# Minibinder variants against a bacterial response regulator

The target was a bacterial response regulator transcription factor.

Target sequence: MPIKLVVADPHPIFLMGMETLLTAEPFIEVLAYCRTAAETLRSVRDDQPDLLILDLGFRDFNGMDVIRDLRRDKLPVKVIILTAALDDEQTIDAMRLGIQGVVLKSMAAELLPQCIRKVYAGGQWLEKQSLGHALEKMLRREAGARRMATILTDRETEIMCLVAQGLSNREIGERLSVGEGTVKVHVHNIYAKVGVNNRVDLTLYAQKKGLA

Starting binder sequence: MTKEEQGIETLLRYKRGEISAREAVRQLIKVGEELLAMLDEPPMSDKEFQEVKKRFEEDPNLSREELVMMAFKMLEIISALLSAIEEQERRRGQ

The two are predicted to dock like this:
């Protein structure tokens, strides 16, 4: 029996290329080519493929939400992500959701058939450079958060991270359900604790420590 | 006509026998160059794109089979460039 796939990508030109590439492989049967997240979820549920080949860049939906929905529904489909670029946060999130493969979109003709076979057999296909970069970033963030726990309270750390994201004191107050004046006092106390004198230097401090 | 539509039309013309495989690759490379020019920074797919261009330009004796595979690689590159442009436009809208 051939390996049964669903292929999901927002760009018709890519799906045309994939149709040609994949129909040349006798061990593959593509059950559907989907252009939206809704079509993809419907097809996986109805057609019960072995593997889903998924682009994350859907115009109407966050492609990560497709993976979250599949895992919430406990569908056993194995997922290979095609990506135009490796966004570290998306890569980390995808790994946490239990995806089985990542292939650069521009390399699909060369790598995807091999990746499909390996993932179907129970293996993983993760580009080593991309995986290493994402893991290093994740470890740096965990180390930074641990060090901050010894200097700042949980609330102070939360506020510092929001400052580093570019939120104003008013926006922070709205997010945390406190007054702007309370945020200002916390920010001032954070300055003293980490040894900086202004908002820009606090942002740089947080970035250096891997918290932003 | 969008750049993606131009690429699709190039492939349809090739399939109808209206242009050669070599001309199809040339047209797809042109689409890719126009898309790349719309980006502020070169995307990760830029390396693969430059390798395709170099091989196409340096080897006048590519077989039909090689040219067809090169055309398919250009479809993947064009899609990757479109994704990069869409992401760039989202960031500019923030």
């Amino acid at each position: 029996m051939p390996i049964k796939l669903v292929v999901a990508d927002p760009h018709p030109i890519f799906l045309m290329g994939m149709e040609t590439l994949l129909t040349a492989e006798p061990f593959i049967e593509v059950l559907a080519y989907c252009r939206t997240a809704a079509e993809t979820l419907r097809s996986v549920r109805d057609d019960q493929p072995d593997l889903l080949i998924l682009d994350l860049g859907f115009r109407d939906f966050n492609g990560m939400d497709v993976i979250r929905d599949l895992r919430r529904d406990k569908l056993p489909v194995k997922v290979i992500i095609l990506t135009a670029a490796l966004d570290d946060e998306q890569t980390i999130d995808a790994m946490r959701l239990g995806i089985q493969g990542v292939v650069l979109k521009s390399m699909a003709a060369e790598l995807l058939p091999q990746c499909i076979r390996k993932v179907y057999a129970g293996g993983q296909w993760l580009e080593k450079q991309s995986l290493g970069h994402a893991l290093e970033k994740m470890l740096r963030r965990e180390a930074g958060a641990r060090r901050m726990a010894t200097i700042l309270t949980d609330r102070e750390t939360e506020i510092m991270c929001l400052v580093a994201q570019g939120l104003s004191n008013r926006e922070i107050g709205e997010r945390l359900s406190v007054g702007e004046g309370t945020v200002k006092v916390h920010v001032h106390n954070i300055y003293a604790k980490v040894g900086v004198n202004n908002r820009v230097d606090l942002t740089l401090y947080a970035q250096k420590k891997g918290l932003a | 006509m969008t750049k993606e539509e131009q690429g699709i039309e190039t492939l349809l013309r090739y399939k109808r026998g209206e242009i050669s495989a070599r001309e199809a690759v040339r047209q797809l490379i042109k689409v890719g160059e126009e898309l790349l020019a719309m980006l502020d920074e070169p995307p990760m797919s830029d390396k693969e794109f430059q390798e395709v261009k170099k091989r196409f330009e340096e080897d006048p004796n590519l077989s039909r089979e090689e040219l067809v595979m090169m055309a398919f690689k250009m479809l993947e590159i064009i899609s990757a460039l479109l994704s990069a442009i869409e992401e760039q436009e989202r960031r500019r809208g923030q």

All structures and binding effects described here were computed rather than measured.

## 1. E4F

Binder E4, in helix 1, lay against target H11 and I13 and hydrogen-bonded to the I13 backbone. Per the model, binding after E4F moved sharply downward from that of the starting design, which remained the lead. The variant could not be placed reliably on the target. Phenylalanine may have been too bulky and nonpolar for a site beside exposed backbone.

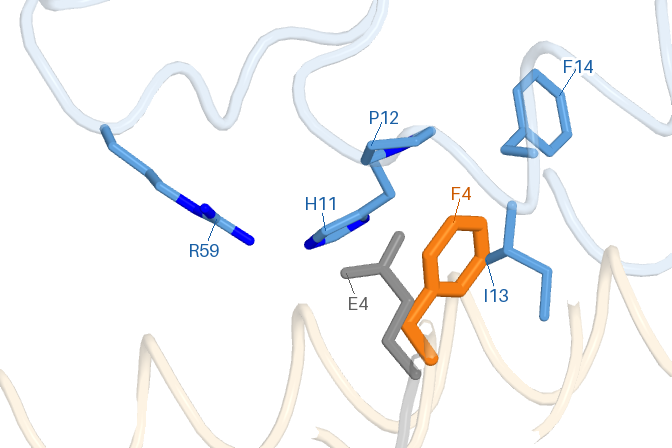
E4F laid onto the earlier design's pose, with the old side chain gray, the new one orange, and target H11, P12, I13, F14 and R59 blue. Here and below, any dashes link polar atoms that lie close in one sampled model; only those that persist from model to model count as bonds in the text.

## 2. L82T

Binder L82, in helix 4, rested on target H11. The predicted verdict on L82T was strongly destabilizing for binding, and the mutation was dropped. No dependable binding arrangement emerged. The shorter, more polar threonine probably covered the histidine ring less well.

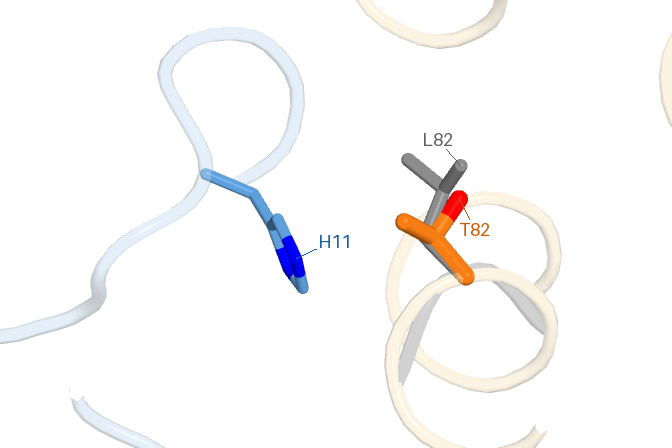
L82T laid onto the earlier design's pose, beside target H11.

## 3. I8L

Binder I8, in helix 1, touched target I13 and M16. With I8L, predicted binding came out weaker than for the current lead, so I8 stayed. The variant's placement was uncertain. Because the two side chains are equal in size and similarly hydrophobic, shape was the likely difference.

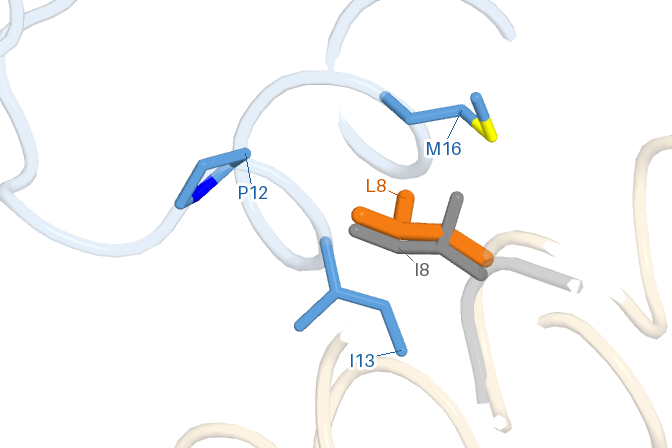
I8L with target P12, I13 and M16.

## 4. K73Q/L75A

Two helix 4 mutations, K73Q/L75A, were examined together. Binder K73 had formed a salt bridge with target E110, and binder L75 had touched target I13. Modelled binding was greatly enhanced, and this variant became the current lead.

Q73 made no consistent contact, while A75 still reached target I13. Binder E4 and I8 gained contact with target P12, and binder K15 paired with target E19, although contacts of binder I8, F72 and E76 with target M16, T20 and M18, respectively, disappeared. The small alanine may have let the helices settle differently, but neither mutation was tested alone.

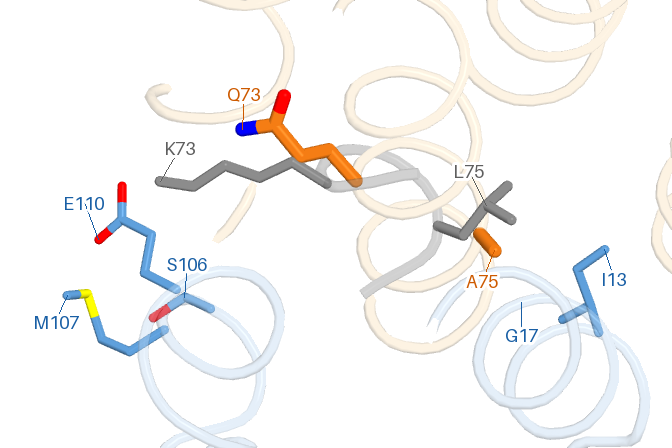
K73Q/L75A with target I13, G17, S106, M107 and E110.

## 5. I8W/L11I

The binder was changed by I8W/L11I, where I8 had contacted target P12 and I13, and L11 had contacted target M16. Severe impairment of predicted binding followed, and neither mutation was kept. The model gave no trustworthy complex. Tryptophan may have crowded the site, though its effect could not be separated from that of L11I.

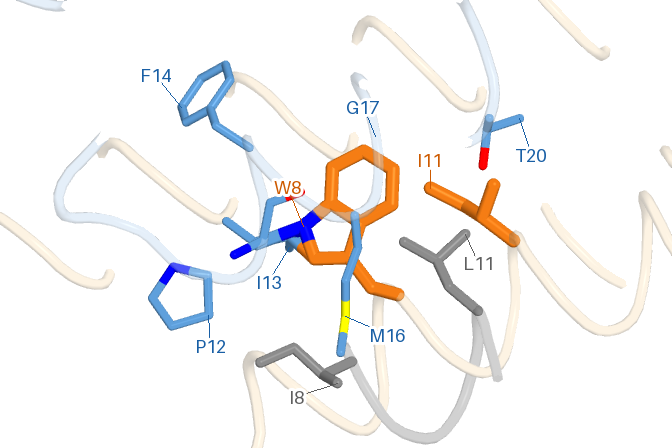
I8W/L11I with target P12, I13, F14, M16, G17 and T20.

## 6. E4D

In the current lead, binder E4 touched target P12 and I13 and retained its hydrogen bond to the I13 backbone. With E4D introduced, predicted affinity fell steeply, and E4 was retained. D4 only grazed those two residues. Aspartate keeps the charge but is one methylene shorter, and in this background the lost reach appeared costly.

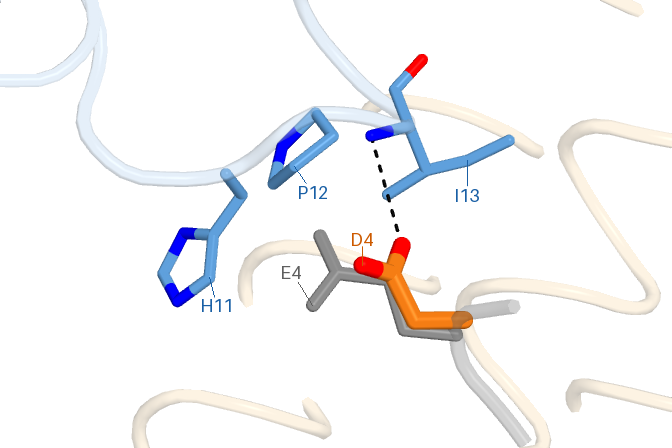
E4D with target H11, P12 and I13.

## 7. I8Q/E87R

Binder I8 lay against target P12 and I13, whereas binder E87, in helix 4, had no persistent target contact. Per the model, binding after I8Q/E87R moved downward, leaving the current lead in place. Q8 touched target I13 and M16, and R87 found no regular partner. A polar amide may have suited this hydrophobic patch poorly, but the charge reversal at position 87 could also have contributed.

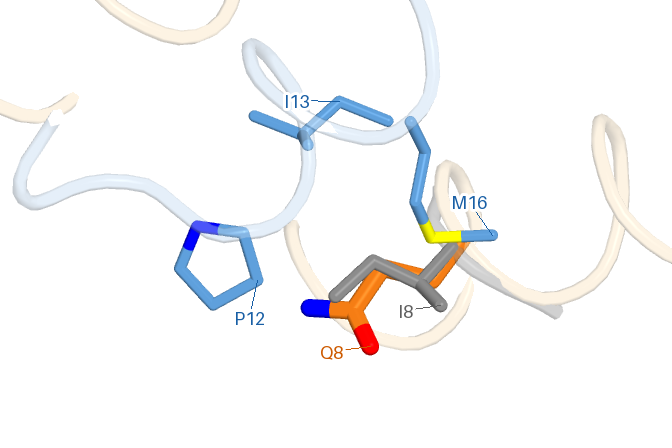
I8Q with target P12, I13 and M16.

## 8. A75V/S83Y

In binder helix 4, A75 sat against target I13, and S83 just brushed target H11. The computed verdict on A75V/S83Y was strongly destabilizing for binding, and both mutations were discarded. The binder's position on the target was unresolved. Both side chains grew, so crowding at either site was plausible.

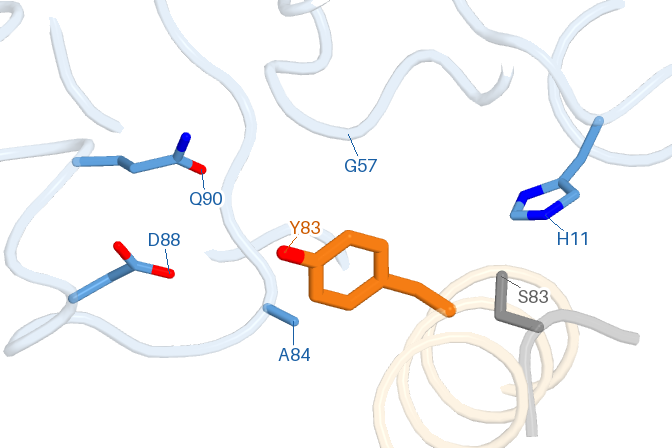
S83Y with target H11, G57, A84, D88 and Q90.

## 9. E87W

Binder E87 had no lasting contact with the target. With E87W, predicted binding came out far weaker than for the current lead, which stood. W87 also lacked a partner, and the only contact gained was between binder I8 and target M16. The contacts did not explain this loss.

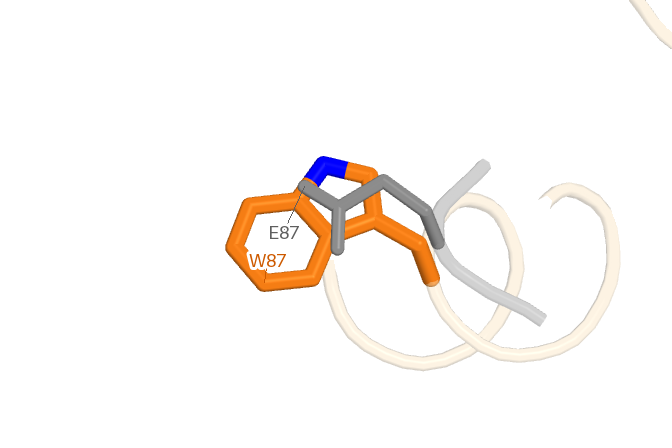
E87W, with no target residue close enough to be drawn.

## 10. F72L

F72L was examined next. Binder F72, in helix 4, spanned a largely hydrophobic patch of target F14, G17, M18, L21, A108 and A109. Modelled binding was greatly diminished, and the mutation was not kept.

L72 touched only target G17, T20 and L21. Binder A75 lost target I13, although binder E4, E76 and S79 gained contacts. Leucine's shape may have fitted the patch poorly, leaving the side near target A109 less well covered.

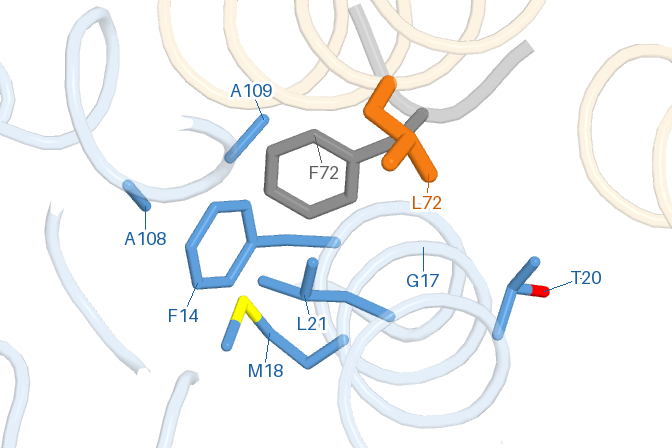
F72L with target F14, G17, M18, T20, L21, A108 and A109.

## 11. F72I

The binder was changed by F72I, replacing the same ring on the same hydrophobic patch. Enhancement of predicted binding followed, and the variant became the current lead.

I72 touched target G17, T20 and L21, as leucine had, but also kept A109. Binder I8, M44 and M69 gained contacts with target M16, A85 and L21, respectively, while binder E4 lost target P12 and binder E76 lost target K105. An aromatic ring was evidently dispensable, and isoleucine's branch near the backbone may have given a fit that leucine could not.

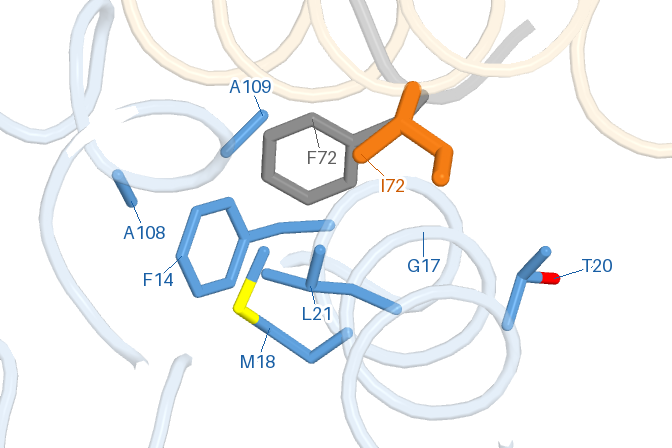
F72I with target F14, G17, M18, T20, L21, A108 and A109.

## 12. E48K

Binder E48, in helix 3, rested against target S106 and M107. With E48K introduced, predicted affinity rose, and the mutation was carried forward. K48 kept the M107 contact and formed a salt bridge with target E110. Elsewhere, binder L11 gained target I13 and binder M69 lost target L21. Offering a positive charge to the acidic E110 was the likely benefit.

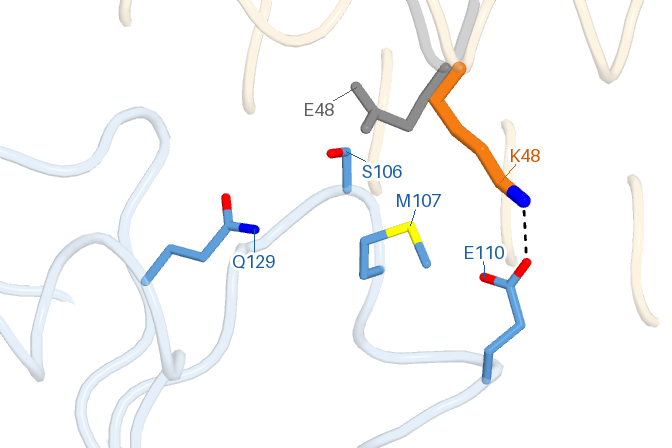
E48K with target S106, M107, E110 and Q129.

## 13. K15I

Binder K15, in helix 1, formed a salt bridge with target E19. Per the model, binding after K15I moved far downward, so the current lead kept its lysine. The variant had no reliable docked position. Isoleucine cannot pair with a carboxylate, which may have loosened this edge of the interface.

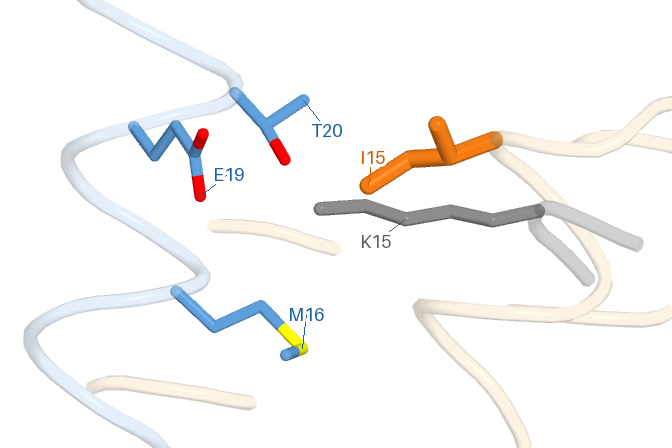
K15I with target M16, E19 and T20.

## 14. S83E

Binder S83 made only glancing contact with target H11, A84 and K105. The predicted verdict on S83E was strongly destabilizing for binding, and serine stayed.

E83 pressed against all three and formed a salt bridge with K105, but it also came close to target D9 and D55. Repulsion from these aspartates probably outweighed the new attraction, showing why the whole neighborhood of a salt bridge matters.

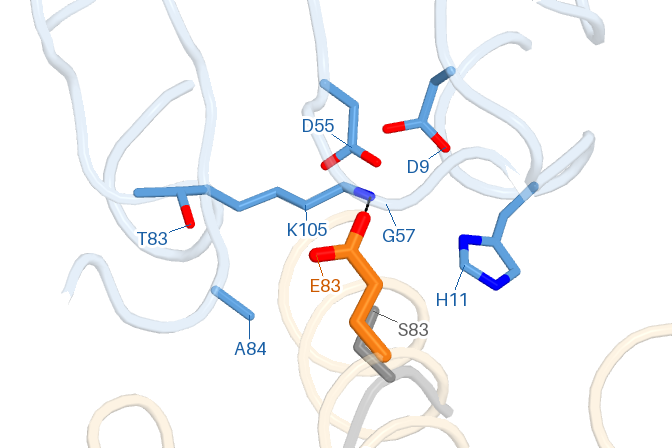
S83E with target D9, H11, D55, G57, T83, A84 and K105.

## 15. S79M

Binder S79, in helix 4, hydrogen-bonded to target H11 and K105 and nestled against target F14. With S79M, predicted binding came out much weaker than for the current lead, and the mutation was dropped. No convincing complex was obtained. Methionine lacks the hydroxyl behind those hydrogen bonds and was probably too long for the space.

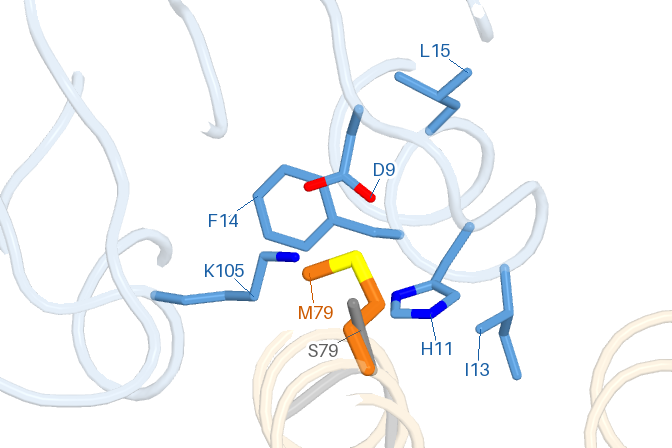
S79M laid onto the earlier design's pose, with target D9, H11, I13, F14, L15 and K105.

## 16. E76A

Here E76A was examined. Binder E76, in helix 4, touched target F14, M18, A108 and A109, hydrogen-bonded to the backbone of the last two, and lay near target E110. Modelled binding was enhanced, and the variant became the current lead.

A76 touched only target F14, while binder K48 gained target S106 and binder Q73 gained target A109 and E110. Removing a partly buried carboxylate near another negative charge may have been worth more than the lost hydrogen bonds.

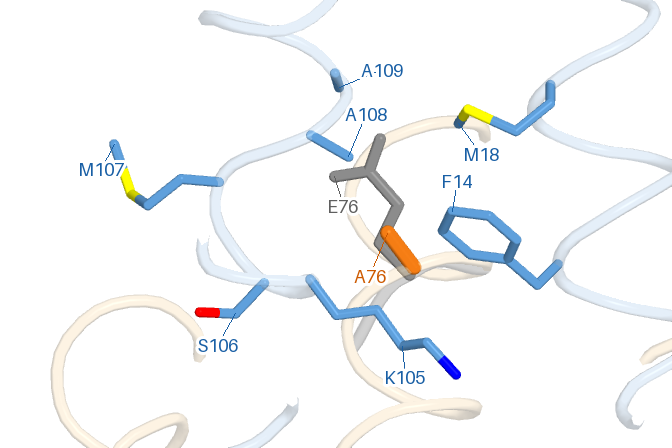
E76A with target F14, M18, K105, S106, M107, A108 and A109.

## 17. E4D

Binder E4 now lay against target H11 and I13, still hydrogen-bonded to the I13 backbone. With E4D introduced into this background, predicted affinity held roughly steady, and the current lead was retained.

D4 again only skimmed target P12 and I13. Binder K15 gained a hydrogen bond to target T20, and binder I72 lost target G17. The same mutation had been very costly in variant 6, so the intervening mutations may have made the interface less dependent on E4.

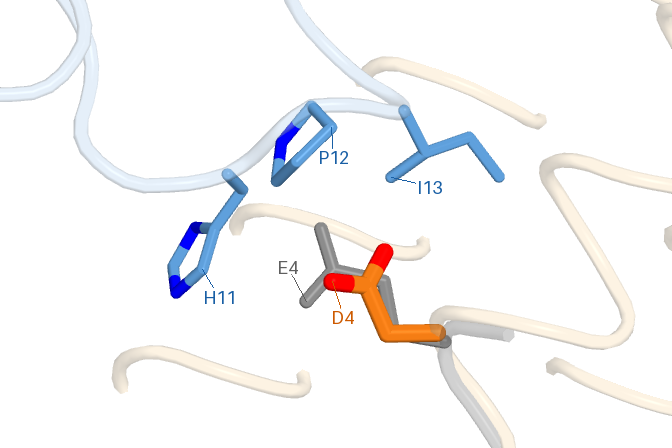
E4D with target H11, P12 and I13.

## The best design

Variant 16, carrying E48K/F72I/K73Q/L75A/E76A, was the best overall. Its interface was modelled with confidence, and its predicted binding was far better than that of the starting design.

Final binder sequence: MTKEEQGIETLLRYKRGEISAREAVRQLIKVGEELLAMLDEPPMSDKKFQEVKKRFEEDPNLSREELVMMAIQMAAIISALLSAIEEQERRRGQ

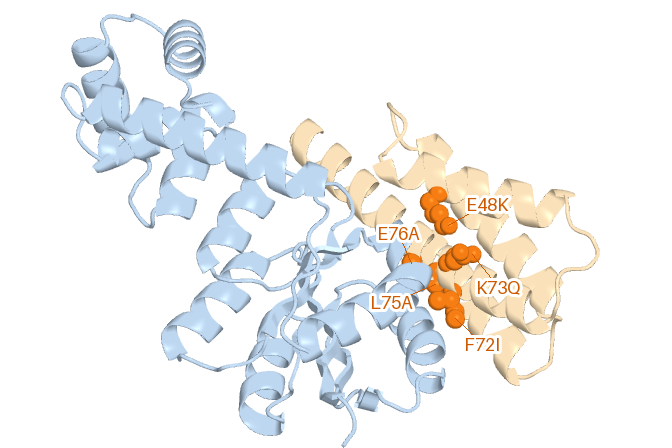
The final complex, with the target pale blue, the binder pale orange, and side chains that differ from the start as orange spheres.

## What the predictions favored

Binder helix 4 carried most of the interface. The predictions favored isoleucine at position 72, against target G17, T20, L21 and A109, followed by small side chains: A75 on target I13, A76 on target F14, and S79 hydrogen-bonded to target H11 and K105. The evidence for A75 was shared with Q73, which finally hydrogen-bonded to target E110. Farther along, binder L82 covered target H11, and binder E86, never varied, bonded to target H11 and R59.

In helix 1, the favored binder laid hydrophobic I8, L11 and L12 over the patch formed by target P12, I13 and M16. Glutamate at position 4 reached the target backbone, with aspartate tolerated only in the final background. Lysines were preferred near target acids: binder K48, in helix 3, for E110, and binder K15 for E19, although the latter pairing was not among the final contacts.

The predictions disfavored leucine at binder positions 8 and 72, phenylalanine at 4, isoleucine at 15, methionine at 79, threonine at 82 and, for unclear reasons, tryptophan at 87. They also disfavored acidic side chains at 76 and 83, close to target carboxylates, even when those side chains supplied hydrogen bonds or a salt bridge.